# Fitting a minibinder to a folate-pathway kinase

We start with a helical minibinder of 79 residues, which lays its third and fourth helices against two helices and a loop of its target. That target is 2-amino-4-hydroxy-6-hydroxymethyldihydropteridine diphosphokinase from Halieaceae.

Target sequence: MTEVFLGVGSNIDRESNLIAGLDALSALFGDLRTSAVYESEAIGFSGDPFLNMVVRAQSELAVGALQRALRDIEYAHGRPKNAKRFSSRRLDIDILLVGTLAGDIDGVALPRGEVLENAFVLRPLAELAPRHVHPTMNQTFSSLWASYDQPSQPLTRLALAWRGRTLGDDAPLELAS

Starting binder: MERTLDELERRLSRATDPEEWRAGALEVLAAVERAYEAGPDSDYSAFRLRLALLAVLMRADPGDRELRRRILRIVARVP

Predicted starting complex, target first:
């Protein structure tokens, strides 16, 4: 079992597709730890605002098999096979980190560059795992978030229920430990 | 004559009894494994097989650890 961090996003039927994504990820991994949901403007094109969140889970899959499974989940939720960066998505699921792996593993760049670039990835990741160390920056996610130019990418925290609880309101288990 | 993967999936989609569903799911998994082992001679693409696995996984009882473990072992093997 290896700890994985996944980015989940949607800007089409956003709440229902995000929930469908969480249901699929729960089937794949079992128990999930989830961040709050954040709304942000579409980046790189004119489109409806995105909802984004981060999921933390344990996986037995190799990186390549994990990537294929996540792509299949996206496909089942309307992702076209030739989808391009900077477009609207019913469901978008990206691998952010797999343990402490760094480099190109099975054609997947780890850690994902967007962890450092995009507030809608870094903010929920820092909430979920504030003391986790980015394997190539050698800084905690809370430190990376504190030094991030937060006004450059404004975020709005939203309440969204999944399976009888509000995402991000299940007390941060790292703080309780 | 064995049922095709498509026939097995159609039967599975109609199952309403949990034990009937589980038996059908095991038949789908066995058909996926046979198709994977057939390799280049298979009538099914790797993508088609992965979608069949995903469909079963999404309906599997979370408490059925044996079935879930078998599904995930196949997911790990199909390219």
């Amino acid at each position: 079992m290896t700890e994985v961090f996944l980015g989940v996003g949607s800007n089409i039927d956003r709440e229902s597709n995000l929930i469908a994504g969480l249901d699929a990820l729960s089937a794949l991994f079992g128990d999930l730890r989830t961040s709050a949901v954040y709304e942000s403007e579409a980046i790189g094109f004119s489109g409806d605002p995105f909802l984004n969140m981060v999921v933390r889970a344990q996986s037995e899959l190799a990186v390549g098999a994990l990537q294929r499974a996540l792509r299949d989940i996206e496909y089942a939720h309307g992702r076209p096979k030739n989808a391009k960066r900077f477009s609207s998505r019913r469901l978008d699921i990206d691998i952010l980190l797999v343990g402490t792996l760094a480099g190109d593993i099975d054609g997947v760049a780890l850690p994902r560059g967007e962890v450092l670039e995009n507030a809608f990835v870094l903010r929920p990741l820092a909430e979920l795992a504030p003391r986790h160390v980015h394997p190539t920056m050698n800084q905690t996610f809370s430190s990376l978030w504190a030094s991030y130019d937060q006004p450059s990418q404004p975020l709005t925290r939203l309440a969204l229920a999944w399976r009888g609880r509000t995402l991000g309101d299940d007390a941060p288990l790292e703080l309780a430990s | 004559m064995e049922r095709t993967l498509d026939e097995l999936e159609r039967r599975l989609s109609r199952a309403t009894d949990p034990e009937e569903w589980r038996a059908g799911a095991l038949e789908v998994l066995a058909a996926v494994e046979r198709a994977y082992e057939a390799g280049p001679d298979s009538d099914y693409s790797a993508f088609r097989l992965r979608l069949a696995l995903l469909a079963v996984l999404m309906r599997a009882d979370p408490g059925d650890r044996e079935l879930r473990r078998r599904i995930l072992r196949i997911v790990a093997r199909v390219p």

Let's walk along the binder's third helix. Phe47 and Leu51 rest on target Tyr75, and Arg50 forms a salt bridge with target Asp72. Leu54, Leu57 and Met58 cover a largely nonpolar patch that includes target Ile73, Leu28, Ala27 and Ala24. From the fourth helix, Arg68 hydrogen-bonds to the backbone of target Ala27, and Val75 meets target Leu61. Keep in mind that the target has an Arg68 of its own.

All structures and outcomes here are computed predictions, with no experiment behind them. Each design applies its swaps to the running best binder.

## 1. Phe47Trp and Arg50Leu

With Phe47Trp and Arg50Leu, predicted affinity falls sharply. Before these third-helix swaps, the phenylalanine lies against target Tyr75 and Lys81, and the arginine pairs with target Asp72. Afterward, the binder cannot be placed reliably. Leucine has no charge for the salt bridge and tryptophan needs more room, so either could be responsible.

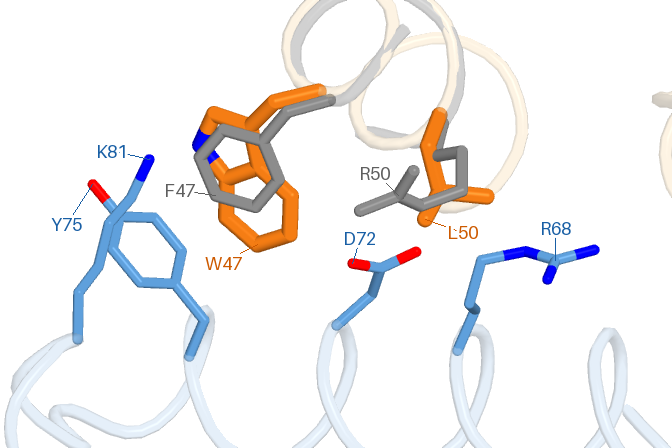
Phe47Trp and Arg50Leu laid onto the earlier pose, with old side chains gray, new ones orange, and target Arg68, Asp72, Tyr75 and Lys81 blue. Dashes in these pictures mark polar contacts in a single prediction; the discussion ignores those that don't recur across predictions.

## 2. Phe47Gln and Ala76Gln

Phe47Gln and Ala76Gln together improve predicted binding, and this becomes the running best. Gln47 only brushes target Asp72 and Tyr75, giving up the ring's packing. On the fourth helix, the alanine hardly reaches the target, whereas Gln76 lies against target Leu61 and Ala62 and hydrogen-bonds to the Ala62 backbone. A longer side chain ending in an amide plausibly suits that loop, though we cannot divide the credit between the swaps.

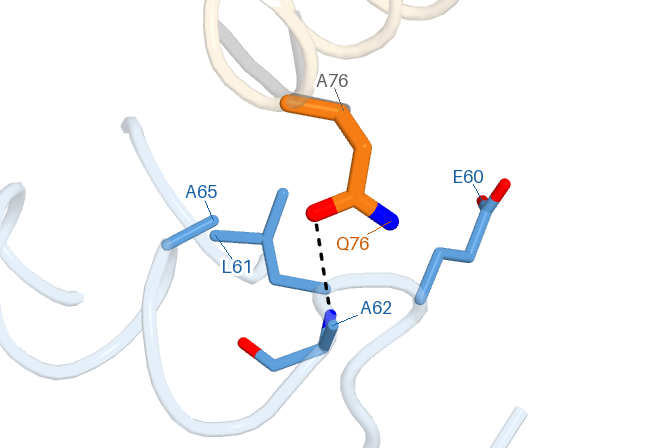
Ala76Gln beside target Glu60, Leu61, Ala62 and Ala65.

## 3. Leu72Gln and Gln76Ile

On the fourth helix, Leu72Gln and Gln76Ile are expected to hurt badly. No dependable complex emerges, so we reason from the old contacts. Isoleucine cannot make glutamine's hydrogen bond to target Ala62, and position 72 turns polar where it grazes target Leu28 and Leu61. Both are plausible costs.

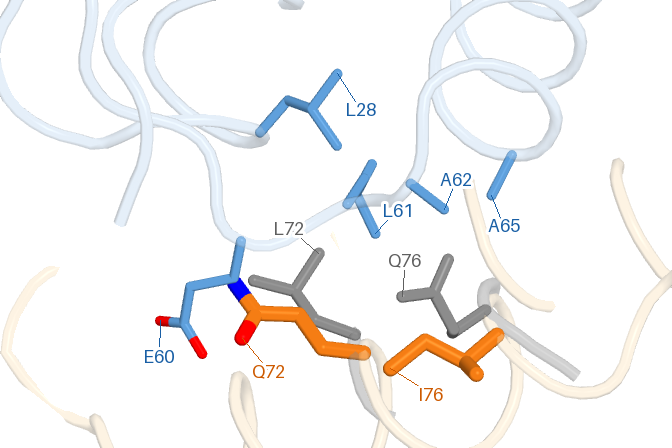
Gln76Ile and Leu72Gln overlaid on the earlier pose, near target Leu28, Leu61 and Ala62.

## 4. Met58His

Met58His alone greatly reduces predicted binding. The methionine reaches from the third helix to target Asp23 and Ala24, and with histidine the binder's placement becomes uncertain. A flexible, nonpolar chain probably fits this surface better than a rigid, polar ring.

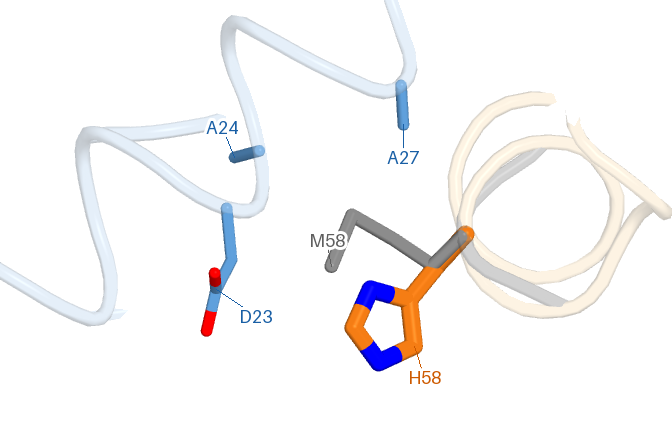
Met58His overlaid on the earlier pose, by target Asp23, Ala24 and Ala27.

## 5. Leu57Ala and Val75Pro

Now take Leu57Ala with Val75Pro: predicted affinity falls steeply. Leu57 normally covers target Ala27 and Leu28, and Val75 touches target Leu61, but this design has no trustworthy bound arrangement. Alanine shortens a contact, while proline may distort the fourth helix. This pair cannot tell us which matters.

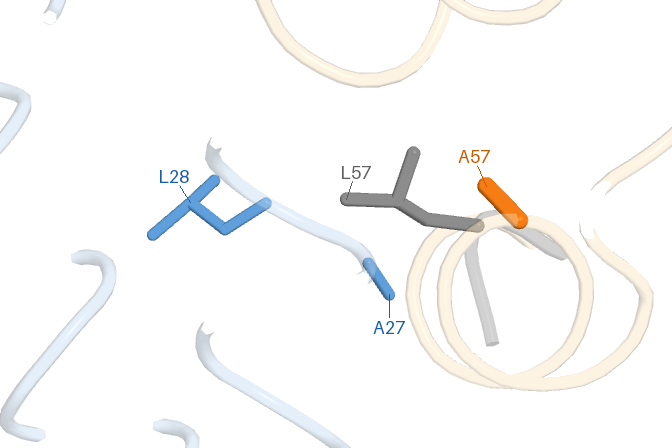
Leu57Ala set onto the earlier pose, facing target Ala27 and Leu28.

## 6. Leu51Met

Leu51Met is expected to hurt. In the running best, this third-helix leucine sits against target Asp72 and Tyr75. Methionine keeps the first contact but trades the tyrosine for target Ala76. That suggests the branched leucine is the better partner for the aromatic ring.

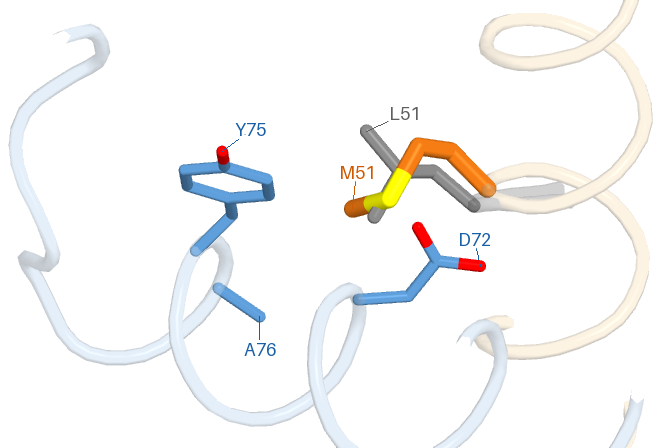
Leu51Met with target Asp72, Tyr75 and Ala76.

## 7. Met58Trp and Arg68Asn

Combining Met58Trp and Arg68Asn brings a large fall in predicted affinity, and leaves the docking unresolved. Tryptophan may be too bulky for methionine's place by target Asp23 and Ala24. Meanwhile, binder Arg68 hydrogen-bonds to the backbone of target Ala27 and Leu28 in the running best, and the much shorter asparagine may not reach.

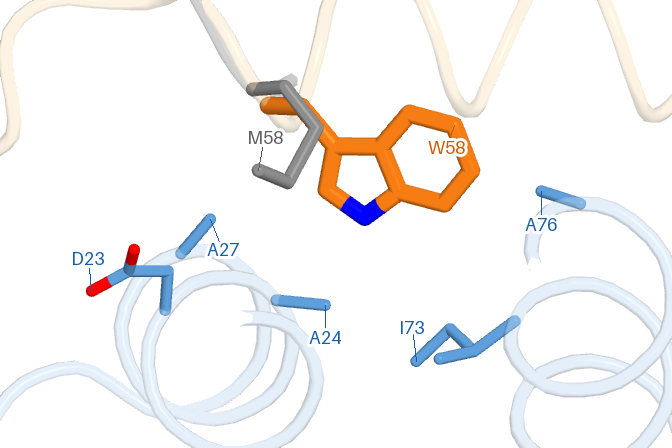
Met58Trp laid onto the earlier pose, among target Asp23, Ala24, Ala27 and Ile73.

## 8. Leu57Phe and Arg68Lys

With Leu57Phe and Arg68Lys, predicted binding is much reduced. Both original residues engage target Ala27 and Leu28, and we get no reliable picture of their replacements. The ring may crowd that spot. Lysine keeps the charge but lacks arginine's broad array of hydrogen-bond donors.

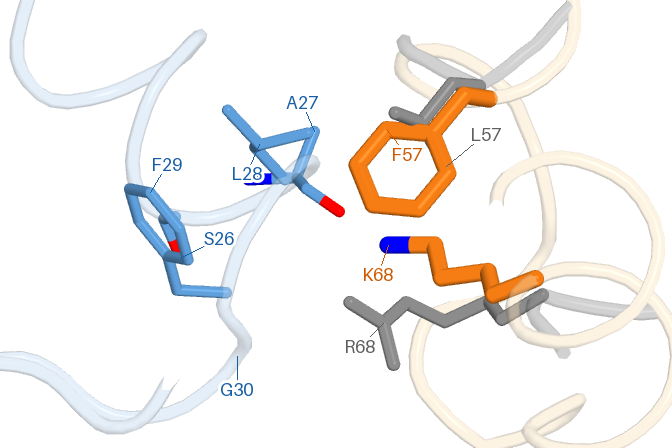
Arg68Lys and Leu57Phe overlaid on the earlier pose, along target Ser26 through Gly30.

## 9. Leu57Tyr

Leu57Tyr, by itself, makes predicted affinity fall sharply. The leucine's fit against target Ala27 and Leu28 gives way to an ill-defined complex. Because this is a single swap, it is more direct evidence that position 57 has little room for a large ring, although the hydroxyl could also contribute.

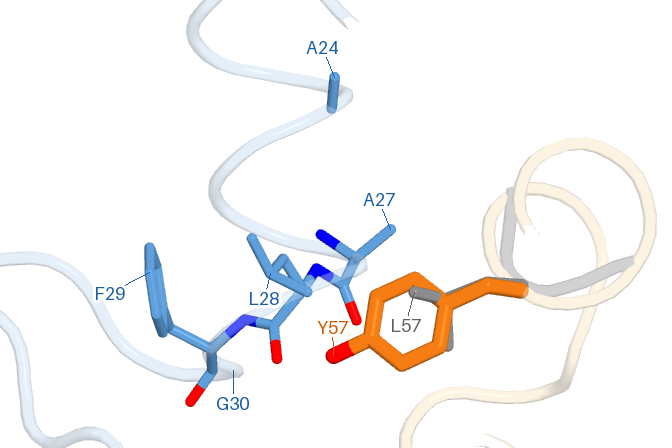
Leu57Tyr set onto the earlier pose, near target Ala24, Ala27 and Leu28.

## 10. Gln47His and Arg50Lys

The pair Gln47His and Arg50Lys is expected to hurt a great deal. His47 makes no lasting contact, and Lys50 keeps the salt bridge to target Asp72 but loses the packing against target Arg68.

Other contacts shift too. The binder picks up target Ser26 and His77, and target Ile73 passes from binder Leu54 to Leu57. Binder Leu51 leaves target Tyr75, and the hydrogen bond to the target's Leu28 backbone disappears. Apparently, keeping the salt bridge is not enough to preserve the fit.

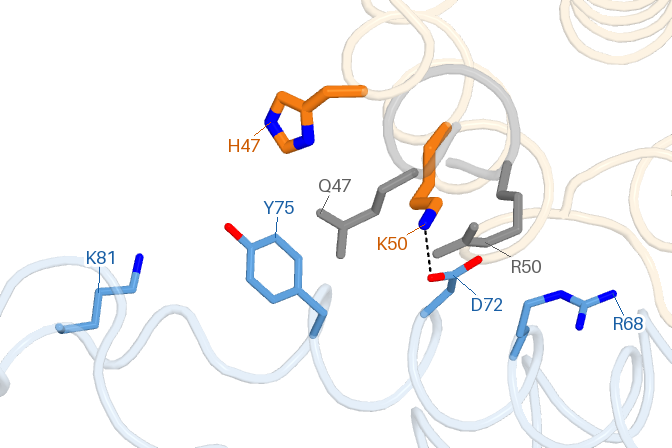
Arg50Lys and Gln47His with target Arg68, Asp72, Tyr75 and Lys81.

## 11. Arg50Gln

What about Arg50Gln? Predicted binding is greatly reduced, with no convincing placement of the binder. A neutral side chain avoids the like charge of nearby target Arg68, but gives up the salt bridge to target Asp72. We can infer that arginine's pairing and packing outweigh the repulsion.

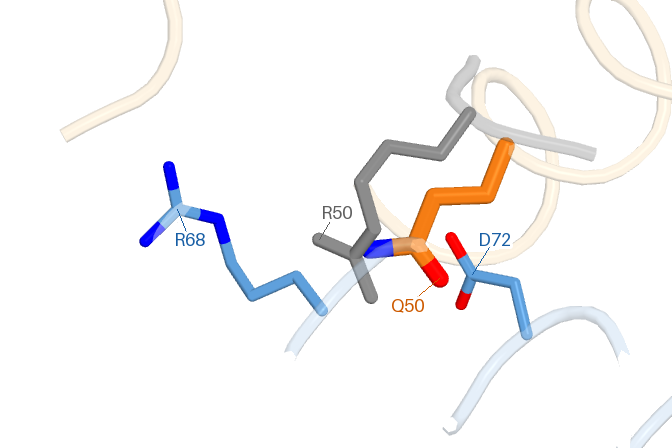
Arg50Gln laid onto the earlier pose, beside target Arg68 and Asp72.

## 12. Leu57Pro and Pro79Arg

Under Leu57Pro and Pro79Arg, predicted affinity falls a long way, and the bound geometry is unclear. Proline could disrupt the third helix where it meets target Ala27 and Leu28. At the binder's tail, Pro79 skims target Arg68, so an arginine there might add repulsion.

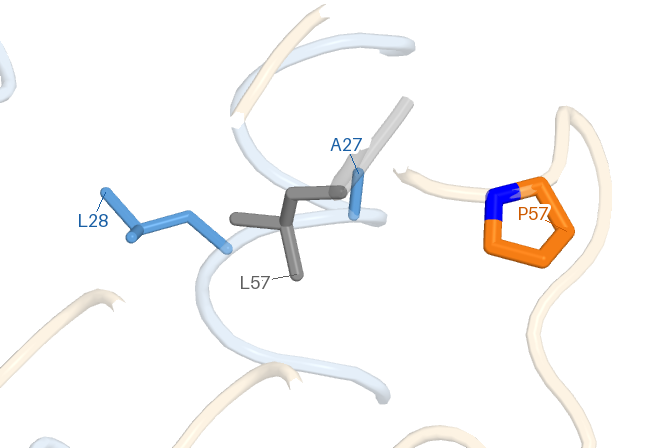
Leu57Pro overlaid on the earlier pose, opposite target Ala27 and Leu28.

## 13. Val75Leu

With Val75Leu, predicted affinity rises, giving a new running best. The valine rests on target Leu61, while the leucine only lightly touches target Ala65 and Arg68. Elsewhere, binder Gln47 gains a hydrogen bond to target Asp72, and binder Leu54 loses target Ile73. The local contacts don't explain the gain; a small adjustment across the interface might.

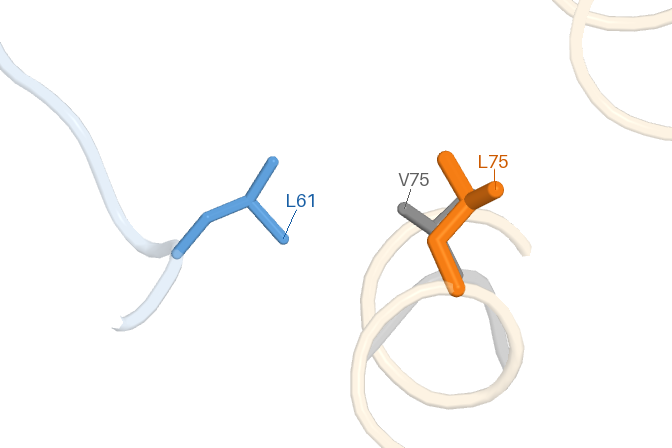
Val75Leu next to target Leu61.

## 14. Leu57Phe and Met58Tyr

Leu57Phe and Met58Tyr together reduce predicted binding severely. They put neighboring rings where the third helix meets target Asp23, Ala24, Ala27 and Leu28, and the binder finds no well-defined seat. Crowding would fit with the other rings we have seen at these positions.

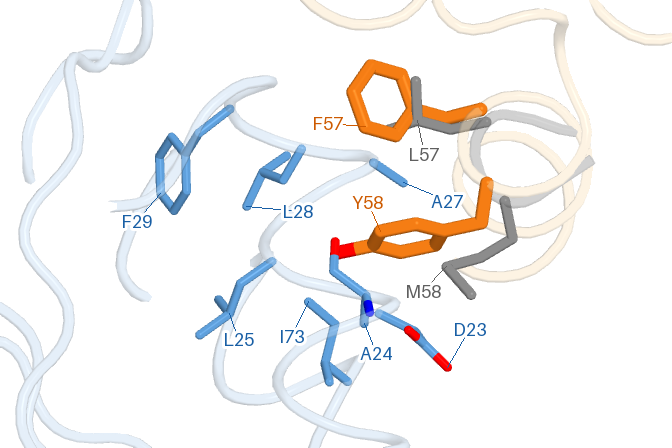
Met58Tyr and Leu57Phe set onto the earlier pose, near target Asp23, Ala24, Ala27 and Leu28.

## 15. Leu54Lys and Arg68Gln

Leu54Lys plus Arg68Gln is expected to hurt heavily. In the running best, Leu54 lies against target Asp72, and binder Arg68 now forms a salt bridge with target Glu60. The new complex is too uncertain to inspect. Glutamine cannot keep that bridge, and lysine may bury a charge unfavorably despite the nearby aspartate.

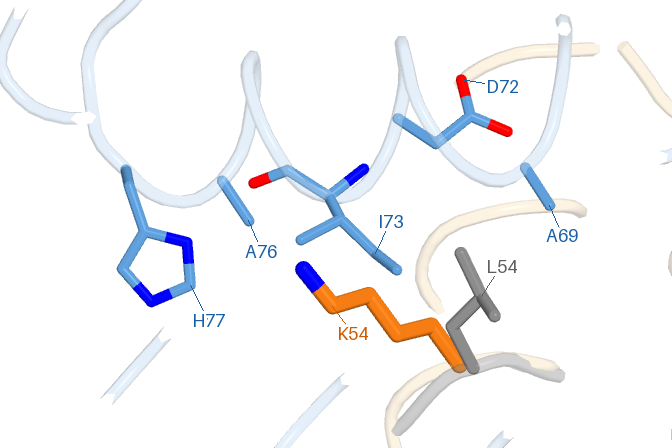
Leu54Lys laid onto the earlier pose, by target Ala69, Asp72, Ile73 and His77.

## 16. Gln47Phe

Gln47Phe restores the starting residue, and predicted affinity falls. The ring presses against target Asp72 and Tyr75, but glutamine's hydrogen bond to Asp72 is gone. This isolates position 47: in the present background, a polar partner for the aspartate seems worth more than aromatic packing.

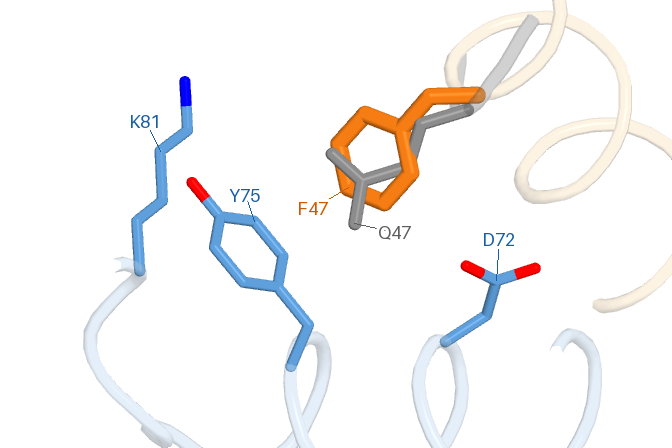
Gln47Phe with target Asp72, Tyr75 and Lys81.

## 17. Ser45Glu and Leu57Ala

With Ser45Glu and Leu57Ala, both on the third helix, predicted binding is improved, and both swaps are kept. Position 45 has no persistent target contact before or after. Ala57 keeps target Ala27 and releases target Leu28, which binder Leu54 and Arg68 now touch. Leu54 also trades target Asp72 for Ile73, and the salt bridge to target Glu60 is lost.

A smaller residue may let its neighbors settle in, though Glu45 could contribute indirectly. The result also casts suspicion on the proline in design 5, which shares Leu57Ala in a different background.

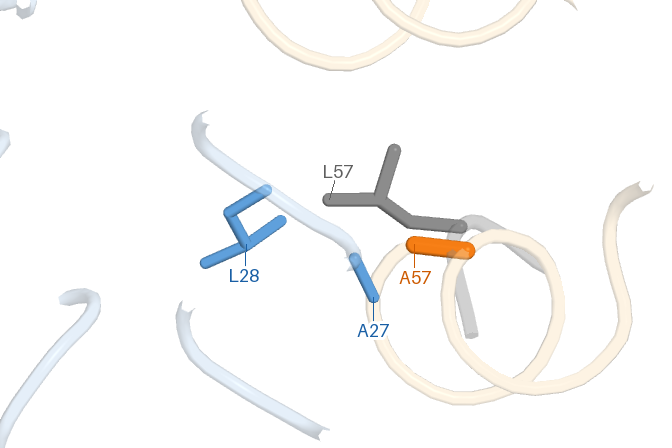
Leu57Ala facing target Ala27 and Leu28.

## What this target wants from a binder

Design 17 is the overall best, with predicted binding greatly improved over the start and a confidently modelled interface. It carries Ser45Glu, Phe47Gln, Leu57Ala, Val75Leu and Ala76Gln.

Final binder: MERTLDELERRLSRATDPEEWRAGALEVLAAVERAYEAGPDSDYEAQRLRLALLAVAMRADPGDRELRRRILRILQRVP

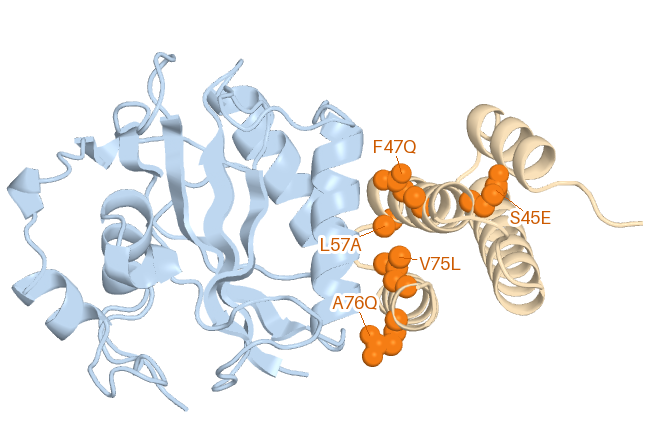
The final complex, with the target pale blue, the binder pale orange, and side chains that differ from the start as orange spheres.

On the binder's third helix, the predictions favor polar partners for target Asp72: glutamine at 47 for a hydrogen bond and arginine at 50 for a salt bridge. Beside them, they favor a nonpolar strip, with Leu51 on target Tyr75, Leu54 on target Leu28 and Ile73, a small Ala57 on target Ala27, and a flexible Met58 on target Asp23 and Ala24.

On the fourth helix, they favor leucine over valine at 75. They also favor Gln76 reaching the target's Ala62 backbone, Leu72 against target Leu28 and Leu61, and Arg68 against target Leu28 and Phe29. Those last three, like Glu45, Leu54 and Ala57, are supported only by paired swaps, so their individual worth is less certain.

Finally, the predictions favor keeping rings out of binder positions 57 and 58 and leaving Arg50 in place. More tentatively, they argue against a charge at 54 and against proline within either contacting helix.